Client: The target is a MarR family winged helix-turn-helix transcriptional regulator from Bacillales: MNPFDKYISTLLNQANTKIHTAVKNKIAPYQLAPEQSLILFVLRLEDGLTQKEIGELLGKDKANIARMAANLEEKGFIRREQDPESRRNLKLYLTPTGSKVYEEAYSVFEEYDALISNRLTPEELKQLKILLLKLMDF

The starting nanobody, numbered sequentially, is: QVQLVESGGGLVQAEGSLRLSCLVSGDTIGFLLMGWYRQAPGKQREFVARINWGGTIRYADSVRGRFTISKDNSKKTLYLQMGSLQPEDTAVYYCRLISYNAYWGQGTQVTVSS

Predicted complex (target, then binder):
């Protein structure tokens, strides 16, 4: 038995690292890191979110989101506007270029997610999602 | 597949109250955002309130202090308690859920008479 298999926290960490590395490698040609692609994902569904709101959604602090947003803006994938109600808070918007890049990267992400999911039955996948959400609710 | 069904709209006098409900059916385990939007006649749909999966709540400034968003996971229902209603709150109110995809409900009419 691998000693890391004894502890659920270690197993989760190992699984995350393997998945993150694989996704990073597959989407690198699109000039996106995995966390940056999550910003584009959220904006594609709900444009005009603030950096603070995106940080809350992704479990990242506002400074981390600001750094990633600046990088995405420099690449032309998003634009940022001053929130008229808060000078210290920026609203993020997906550009046409960013939308196109996301769509291309999304197809790669979908393909990889299907490979992972096919290792499990539909019932196992449903139960895994439930259990992961329980673990995140502390 | 996710379906959203709003209820609780109607006609109410100014300063009155209403509670909107949004029953969510289907797989909602991985939602990112749930919220309420509204669309007044001749205007664009606008944000009212949202709650994210971590429990953080945000309100539009126009409704802050008068409206309260909440959810009951056991009933798979999102609520909007609307108090101190004014004619400007007259709109079709839509439930929205963002998970893997974005979903809208059919909307429920709220009419506030003076």
């Amino acid at each position: 038995m691998n000693p890391f298999d004894k502890y659920i926290s270690t197993l989760l960490n190992q699984a995350n690292t393997k998945i993150h590395t694989a996704v990073k490698n597959k989407i690198a040609p699109y000039q996106l890191a995995p966390e940056q692609s999550l910003i584009l994902f959220v904006l594609r569904l709900e444009d005009g979110l603030t950096q603070k709101e995106i940080g809350e959604l992704l479990g990242k602090d506002k400074a981390n989101i600001a750094r990633m947003a600046a990088n995405l803006e420099e690449k032309g994938f998003i634009r940022r506007e001053q929130d008229p109600e808060s000078r210290r808070n920026l609203k993020l918007y997906l550009t046409p270029t960013g939308s196109k890049v996301y769509e291309e990267a999304y197809s790669v992400f979908e393909e990889y997610d299907a490979l992972i999911s096919n290792r499990l039955t539909p019932e196992e996948l449903k139960q895994l999602k439930i259990l992961l959400l329980k673990l995140m609710d502390f | 597949q996710v379906q959203l069904v709003e209820s609780g709209g109607g006609l109410v006098q100014a300063e009155g109250s209403l509670r909107l409900s949004c029953l969510v059916s289907g797989d909602t385990i991985g939602f990112l955002l749930m919220g309420w939007y509204r669309q007044a006649p001749g205007k664009q749909r606008e944000f009212v309130a949202r709650i994210n999966w971590g429990g953080t709540i945000r309100y539009a400034d126009s409704v802050r202090g008068r409206f309260t968003i909440s959810k009951d996971n056991s009933k798979k229902t999102l609520y909007l308690q609307m108090g101190s209603l004014q004619p400007e709150d007259t709109a079709v109110y839509y439930c929205r859920l963002i998970s893997y995809n974005a979903y809208w409900g059919q909307g429920t009419q709220v009419t506030v008479s003076s």

Consultant: All structures and binding outcomes here are computed predictions, and none has been measured.

Client: What do N52L and G54K do in the binder's CDR2?

Consultant: The modelled interface improves greatly, making this the working design. N52 met only the target's L57, whereas leucine also rests against E53 and E56 on that helix. K54 reaches E56, which glycine did not. Broader nonpolar contact and a positive charge beside a glutamate could each help.

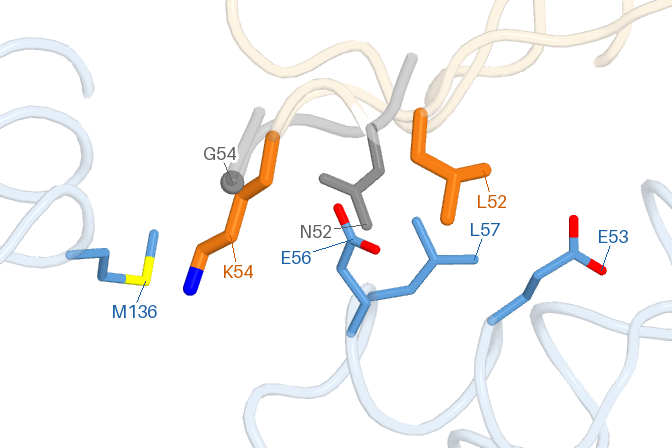
N52L and G54K beside target E53, E56, L57 and M136, with old side chains gray, new ones orange and target residues blue. Here and below, any dashes link polar atoms that lie close in one sampled model; the text follows the consensus of the predictions, so the two can differ.

Client: What about R58E in CDR2 with R96I in CDR3?

Consultant: The modelled interface deteriorates sharply, and no reliable binding arrangement emerges. R58 formed salt bridges with target D83 and E85, while R96 paired with E46 and hydrogen-bonded to L45's backbone. Removing positive charges and adding a negative one probably suits these acidic loops poorly.

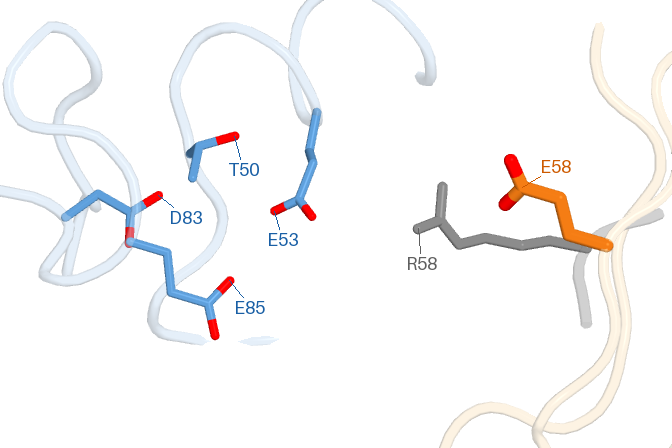
R58E with target T50, E53, D83 and E85.

Client: And R96K alone?

Consultant: This improves the modelled interface and is carried forward. Lysine keeps arginine's bonds to target E46 and L45. Elsewhere, binder R50 gains a hydrogen bond to the target's G48 backbone, and framework R64 meets E85. The slimmer side chain may let its neighbours settle better.

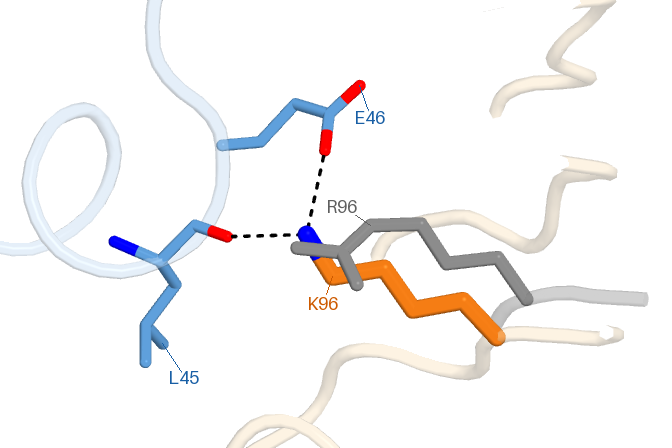
R96K with target L45 and E46.

Client: Suppose I combine I29N in CDR1 with L52V and R58L?

Consultant: The modelled interface deteriorates. I29 lay against target K126, K129 and I130, but polar asparagine makes no lasting contact. The shorter V52 loses E56, and L58 gives up the salt bridges. Their separate costs are unknown.

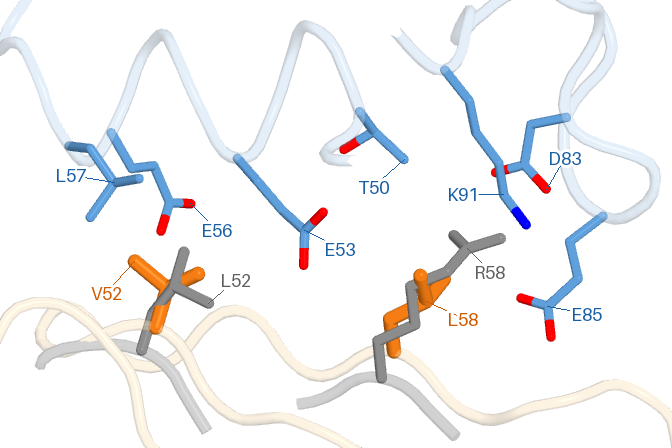
R58L and L52V with target E53, E56, L57, D83 and E85.

Client: How does L52Y fare with I98L and Y100L in CDR3?

Consultant: There is a large deterioration in the modelled interface. Y52 hydrogen-bonds to target E53 but loses E56, L98 keeps L45 but loses E46, and L100 settles against F41, which tyrosine only grazed. Binder L33 and R50 also lose contacts along the target's E46–L49 loop, which may outweigh the gains.

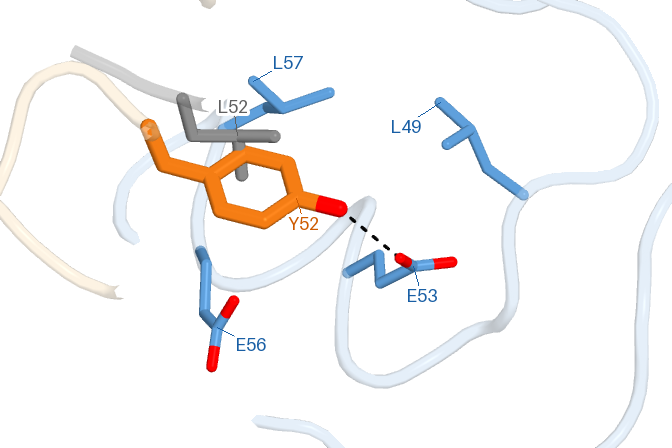
L52Y with target L49, E53, E56 and L57.

Client: What happens with R58S?

Consultant: The modelled interface is essentially unchanged, so the working design stays. Serine trades the salt bridges to target D83 and E85 for a hydrogen bond to E53, and removes a positive charge near the target's K91. Those bridges appear dispensable.

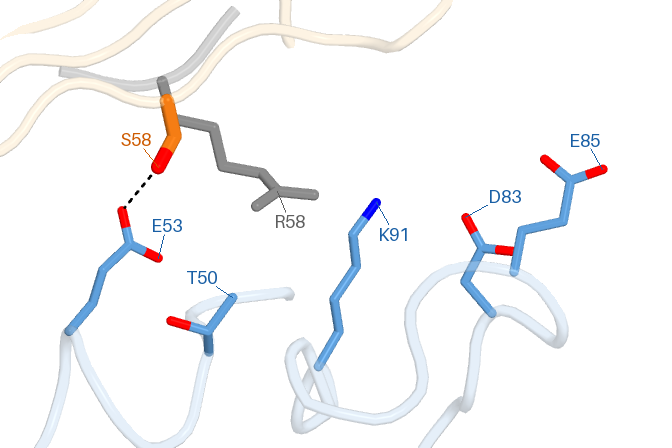
R58S with target E53, D83, E85 and K91.

Client: And I29W and L32M in CDR1, together with K96N?

Consultant: The modelled interface deteriorates badly. W29 loses isoleucine's hold on the target helix, although M32 keeps L57 and adds V42. Short, neutral N96 hardly reaches target E46 and loses the bond to L45's backbone. I suspect that loss matters, but it is not isolated here.

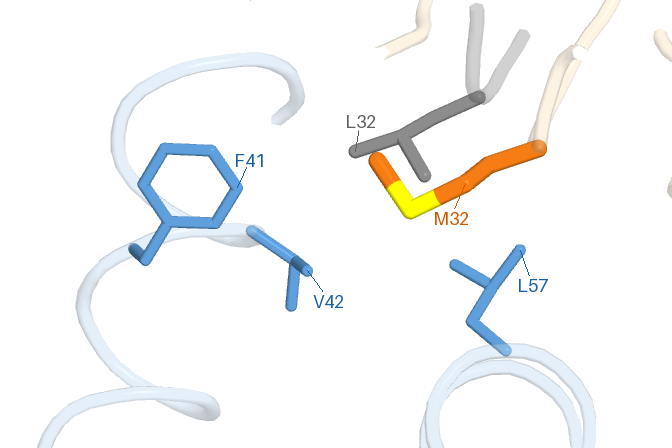
L32M with target F41, V42 and L57.

Client: What does L33S do in CDR1?

Consultant: It makes the modelled interface deteriorate. Leucine rested against target E46, while serine has no consistent partner. Even a charged residue has a carbon stem, and covering it with a nonpolar side chain seems useful here.

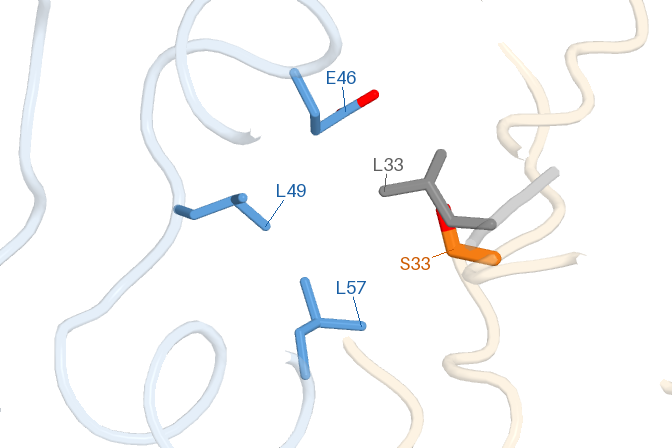
L33S with target E46, L49 and L57.

Client: How about R58N?

Consultant: The modelled interface holds level, and the mutation is not kept. Asparagine leans on target E53 instead of pairing with D83 and E85, again suggesting that a small polar residue suffices.

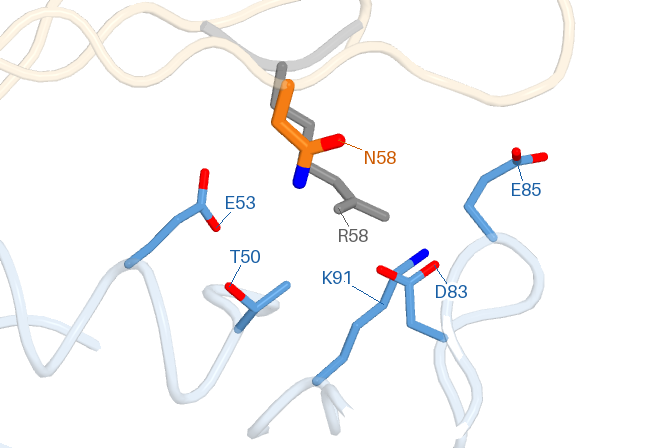
R58N with target E53, D83, E85 and K91.

Client: What if I make I29M, L52I and T56R?

Consultant: Together they cause the modelled interface to deteriorate. M29 loses its helix contacts, while I52 and the unmutated K54 both lose target E56. In CDR2, R56 replaces threonine's hydrogen bond to E56 with a salt bridge, but sits near the target's positive K52, which may offset the attraction.

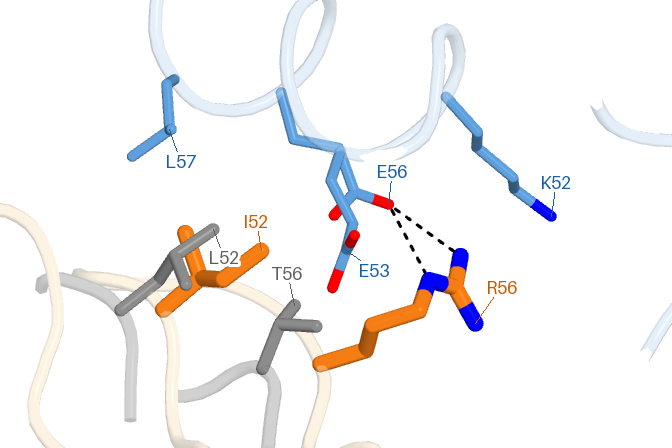
L52I and T56R with target K52, E53, E56 and L57.

Client: And T28V in CDR1, with I29L and K96R?

Consultant: The modelled interface deteriorates. Neither residue at 28 engages the target, and L29 shifts to its L133. R96 keeps lysine's bonds, but binder R50 loses its bond to target G48. That reverses a gain seen with R96K, consistent with lysine fitting better.

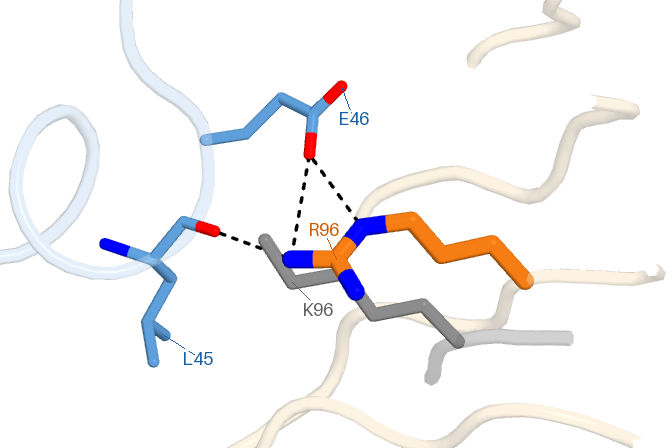
K96R with target L45 and E46.

Client: What about T56S?

Consultant: There is no appreciable change in the modelled interface, so threonine stays. Serine makes the same hydrogen bond to target E56, suggesting that threonine's methyl group adds little.

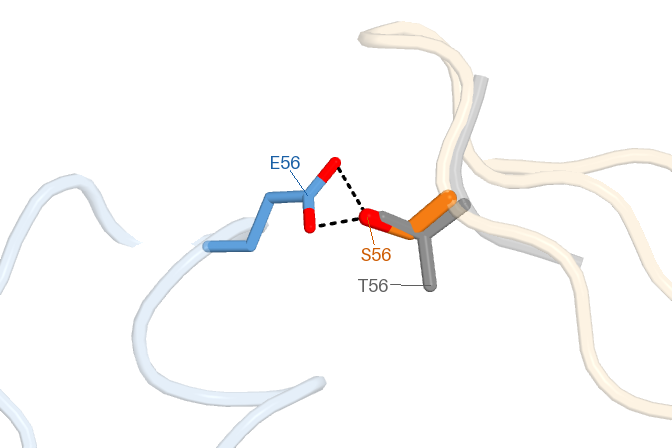
T56S with target E56.

Client: And T56S with I29L and the CDR3 mutation N101D?

Consultant: The modelled interface comes out much the same, and the working design stands. S56 retains its bond to target E56, and position 101 only skims L45 either way. L29 merely brushes I130 and L133, so isoleucine's closer contact seems unnecessary.

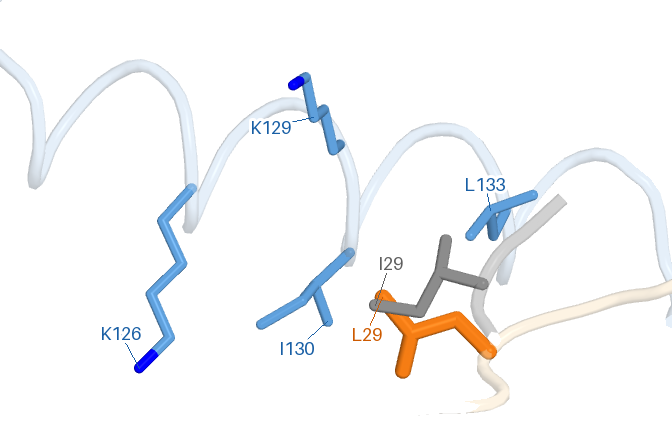
I29L with target K126, K129, I130 and L133.

Client: How do R50I and K54R in CDR2 fare with Y100L?

Consultant: With these, the modelled interface deteriorates. R50 bridged target E46 and E53, bonded to G48's backbone and lay against L49. Isoleucine can make none of those polar bonds, which is the likeliest cost. R54 adds a hydrogen bond to the target's M136 backbone, and L100 stays peripheral.

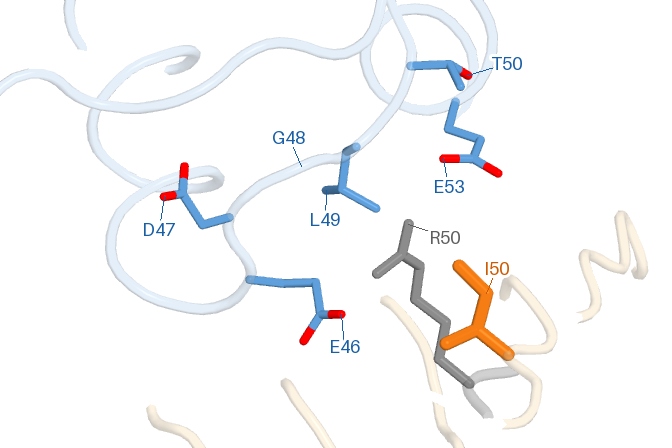
R50I with target E46, G48, L49 and E53.

Client: What about I29Y, R50T and N101L?

Consultant: The modelled interface deteriorates severely. Y29 loses the target helix, L101 remains marginal, and T50 scarcely reaches target E46. Binder R58 switches from D83 and E85 to E46 and L49, apparently without making up for the missing R50.

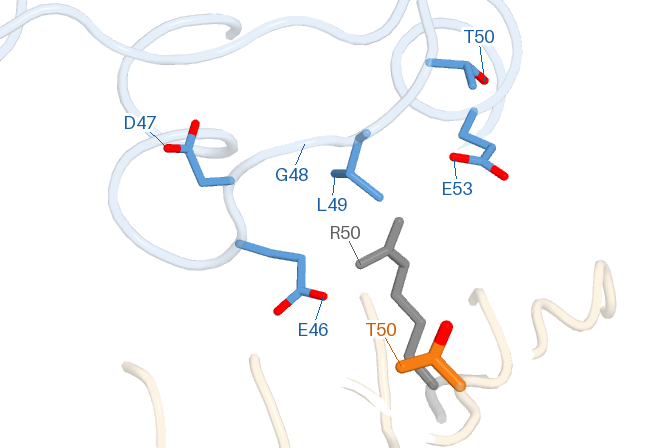
R50T with target E46, G48, L49 and E53.

Client: And W53N in CDR2, with I98V and S99R in CDR3?

Consultant: The modelled interface improves, and this mutant becomes the working design. W53 only brushed target E56 and L57, and asparagine sits clear. V98 keeps L45 but releases E46, against which binder R50 now nestles. R99, like serine, just grazes F41 and L45. Binder K54 loses E56 and R58 loses E85, so the contacts do not clearly explain the gain.

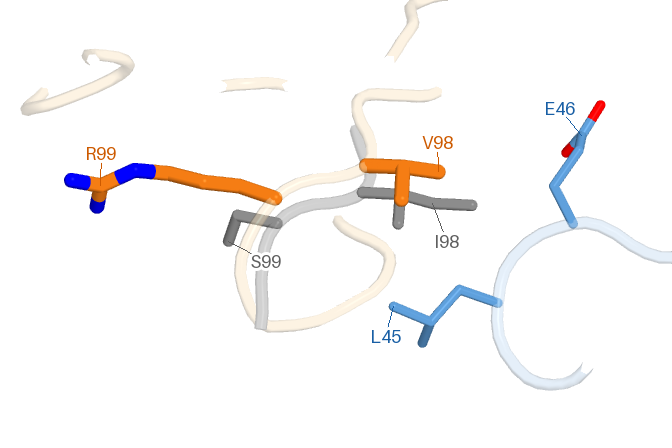
I98V and S99R with target L45 and E46.

Client: What do L32T, R99L and Y100L do?

Consultant: The modelled interface deteriorates, although binder R58 regains its salt bridge to target E85. T32 still meets L57, and positions 99 and 100 remain at the fringe near L45. These small contact changes leave the cause unclear.

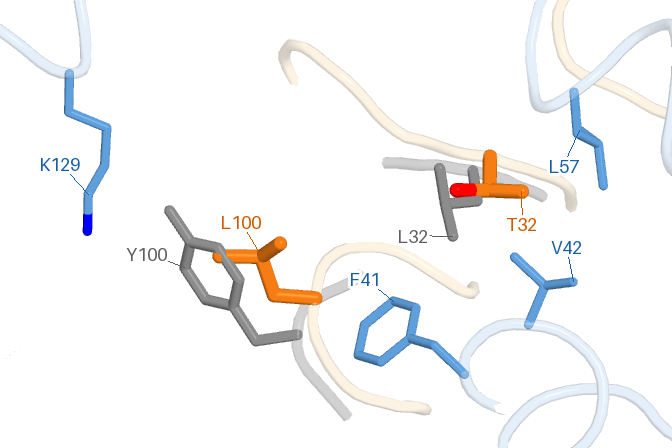
L32T and Y100L with target F41, V42, L57 and K129.

Client: Which design is best overall?

Consultant: The one carrying N52L, W53N, G54K, R96K, I98V and S99R. Its modelled interface is greatly improved over the start, though predicted with only moderate confidence: QVQLVESGGGLVQAEGSLRLSCLVSGDTIGFLLMGWYRQAPGKQREFVARILNKGTIRYADSVRGRFTISKDNSKKTLYLQMGSLQPEDTAVYYCKLVRYNAYWGQGTQVTVSS

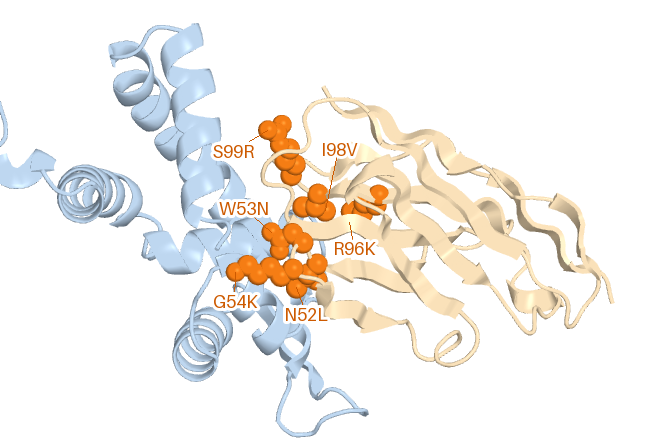
The final complex, with the target pale blue, the binder pale orange and side chains differing from the start as orange spheres.

Client: So what does this target want from a binder?

Consultant: The predictions favor surrounding the target's E46 with positive charge and nonpolar cover. Binder R50 spans E46 and E53, while position 96, preferably lysine, pairs with E46 and L45's backbone. L33 covers E46, and framework Y37 hydrogen-bonds to it.

They also favor leucine at binder position 52 against the target's E53–L57 helix, a small hydroxyl side chain at 56 for E56, and a compact nonpolar residue at 98 against L45. Binder position 58 accepts serine or asparagine, and 29 tolerates leucine.

Avoid serine at 33. Mutants that remove the charge at 50 or 96, replace L52, or put an aromatic at 29 or leucine at 100 also fare worse in the models, though each comes with other mutations, so the individual blame is uncertain.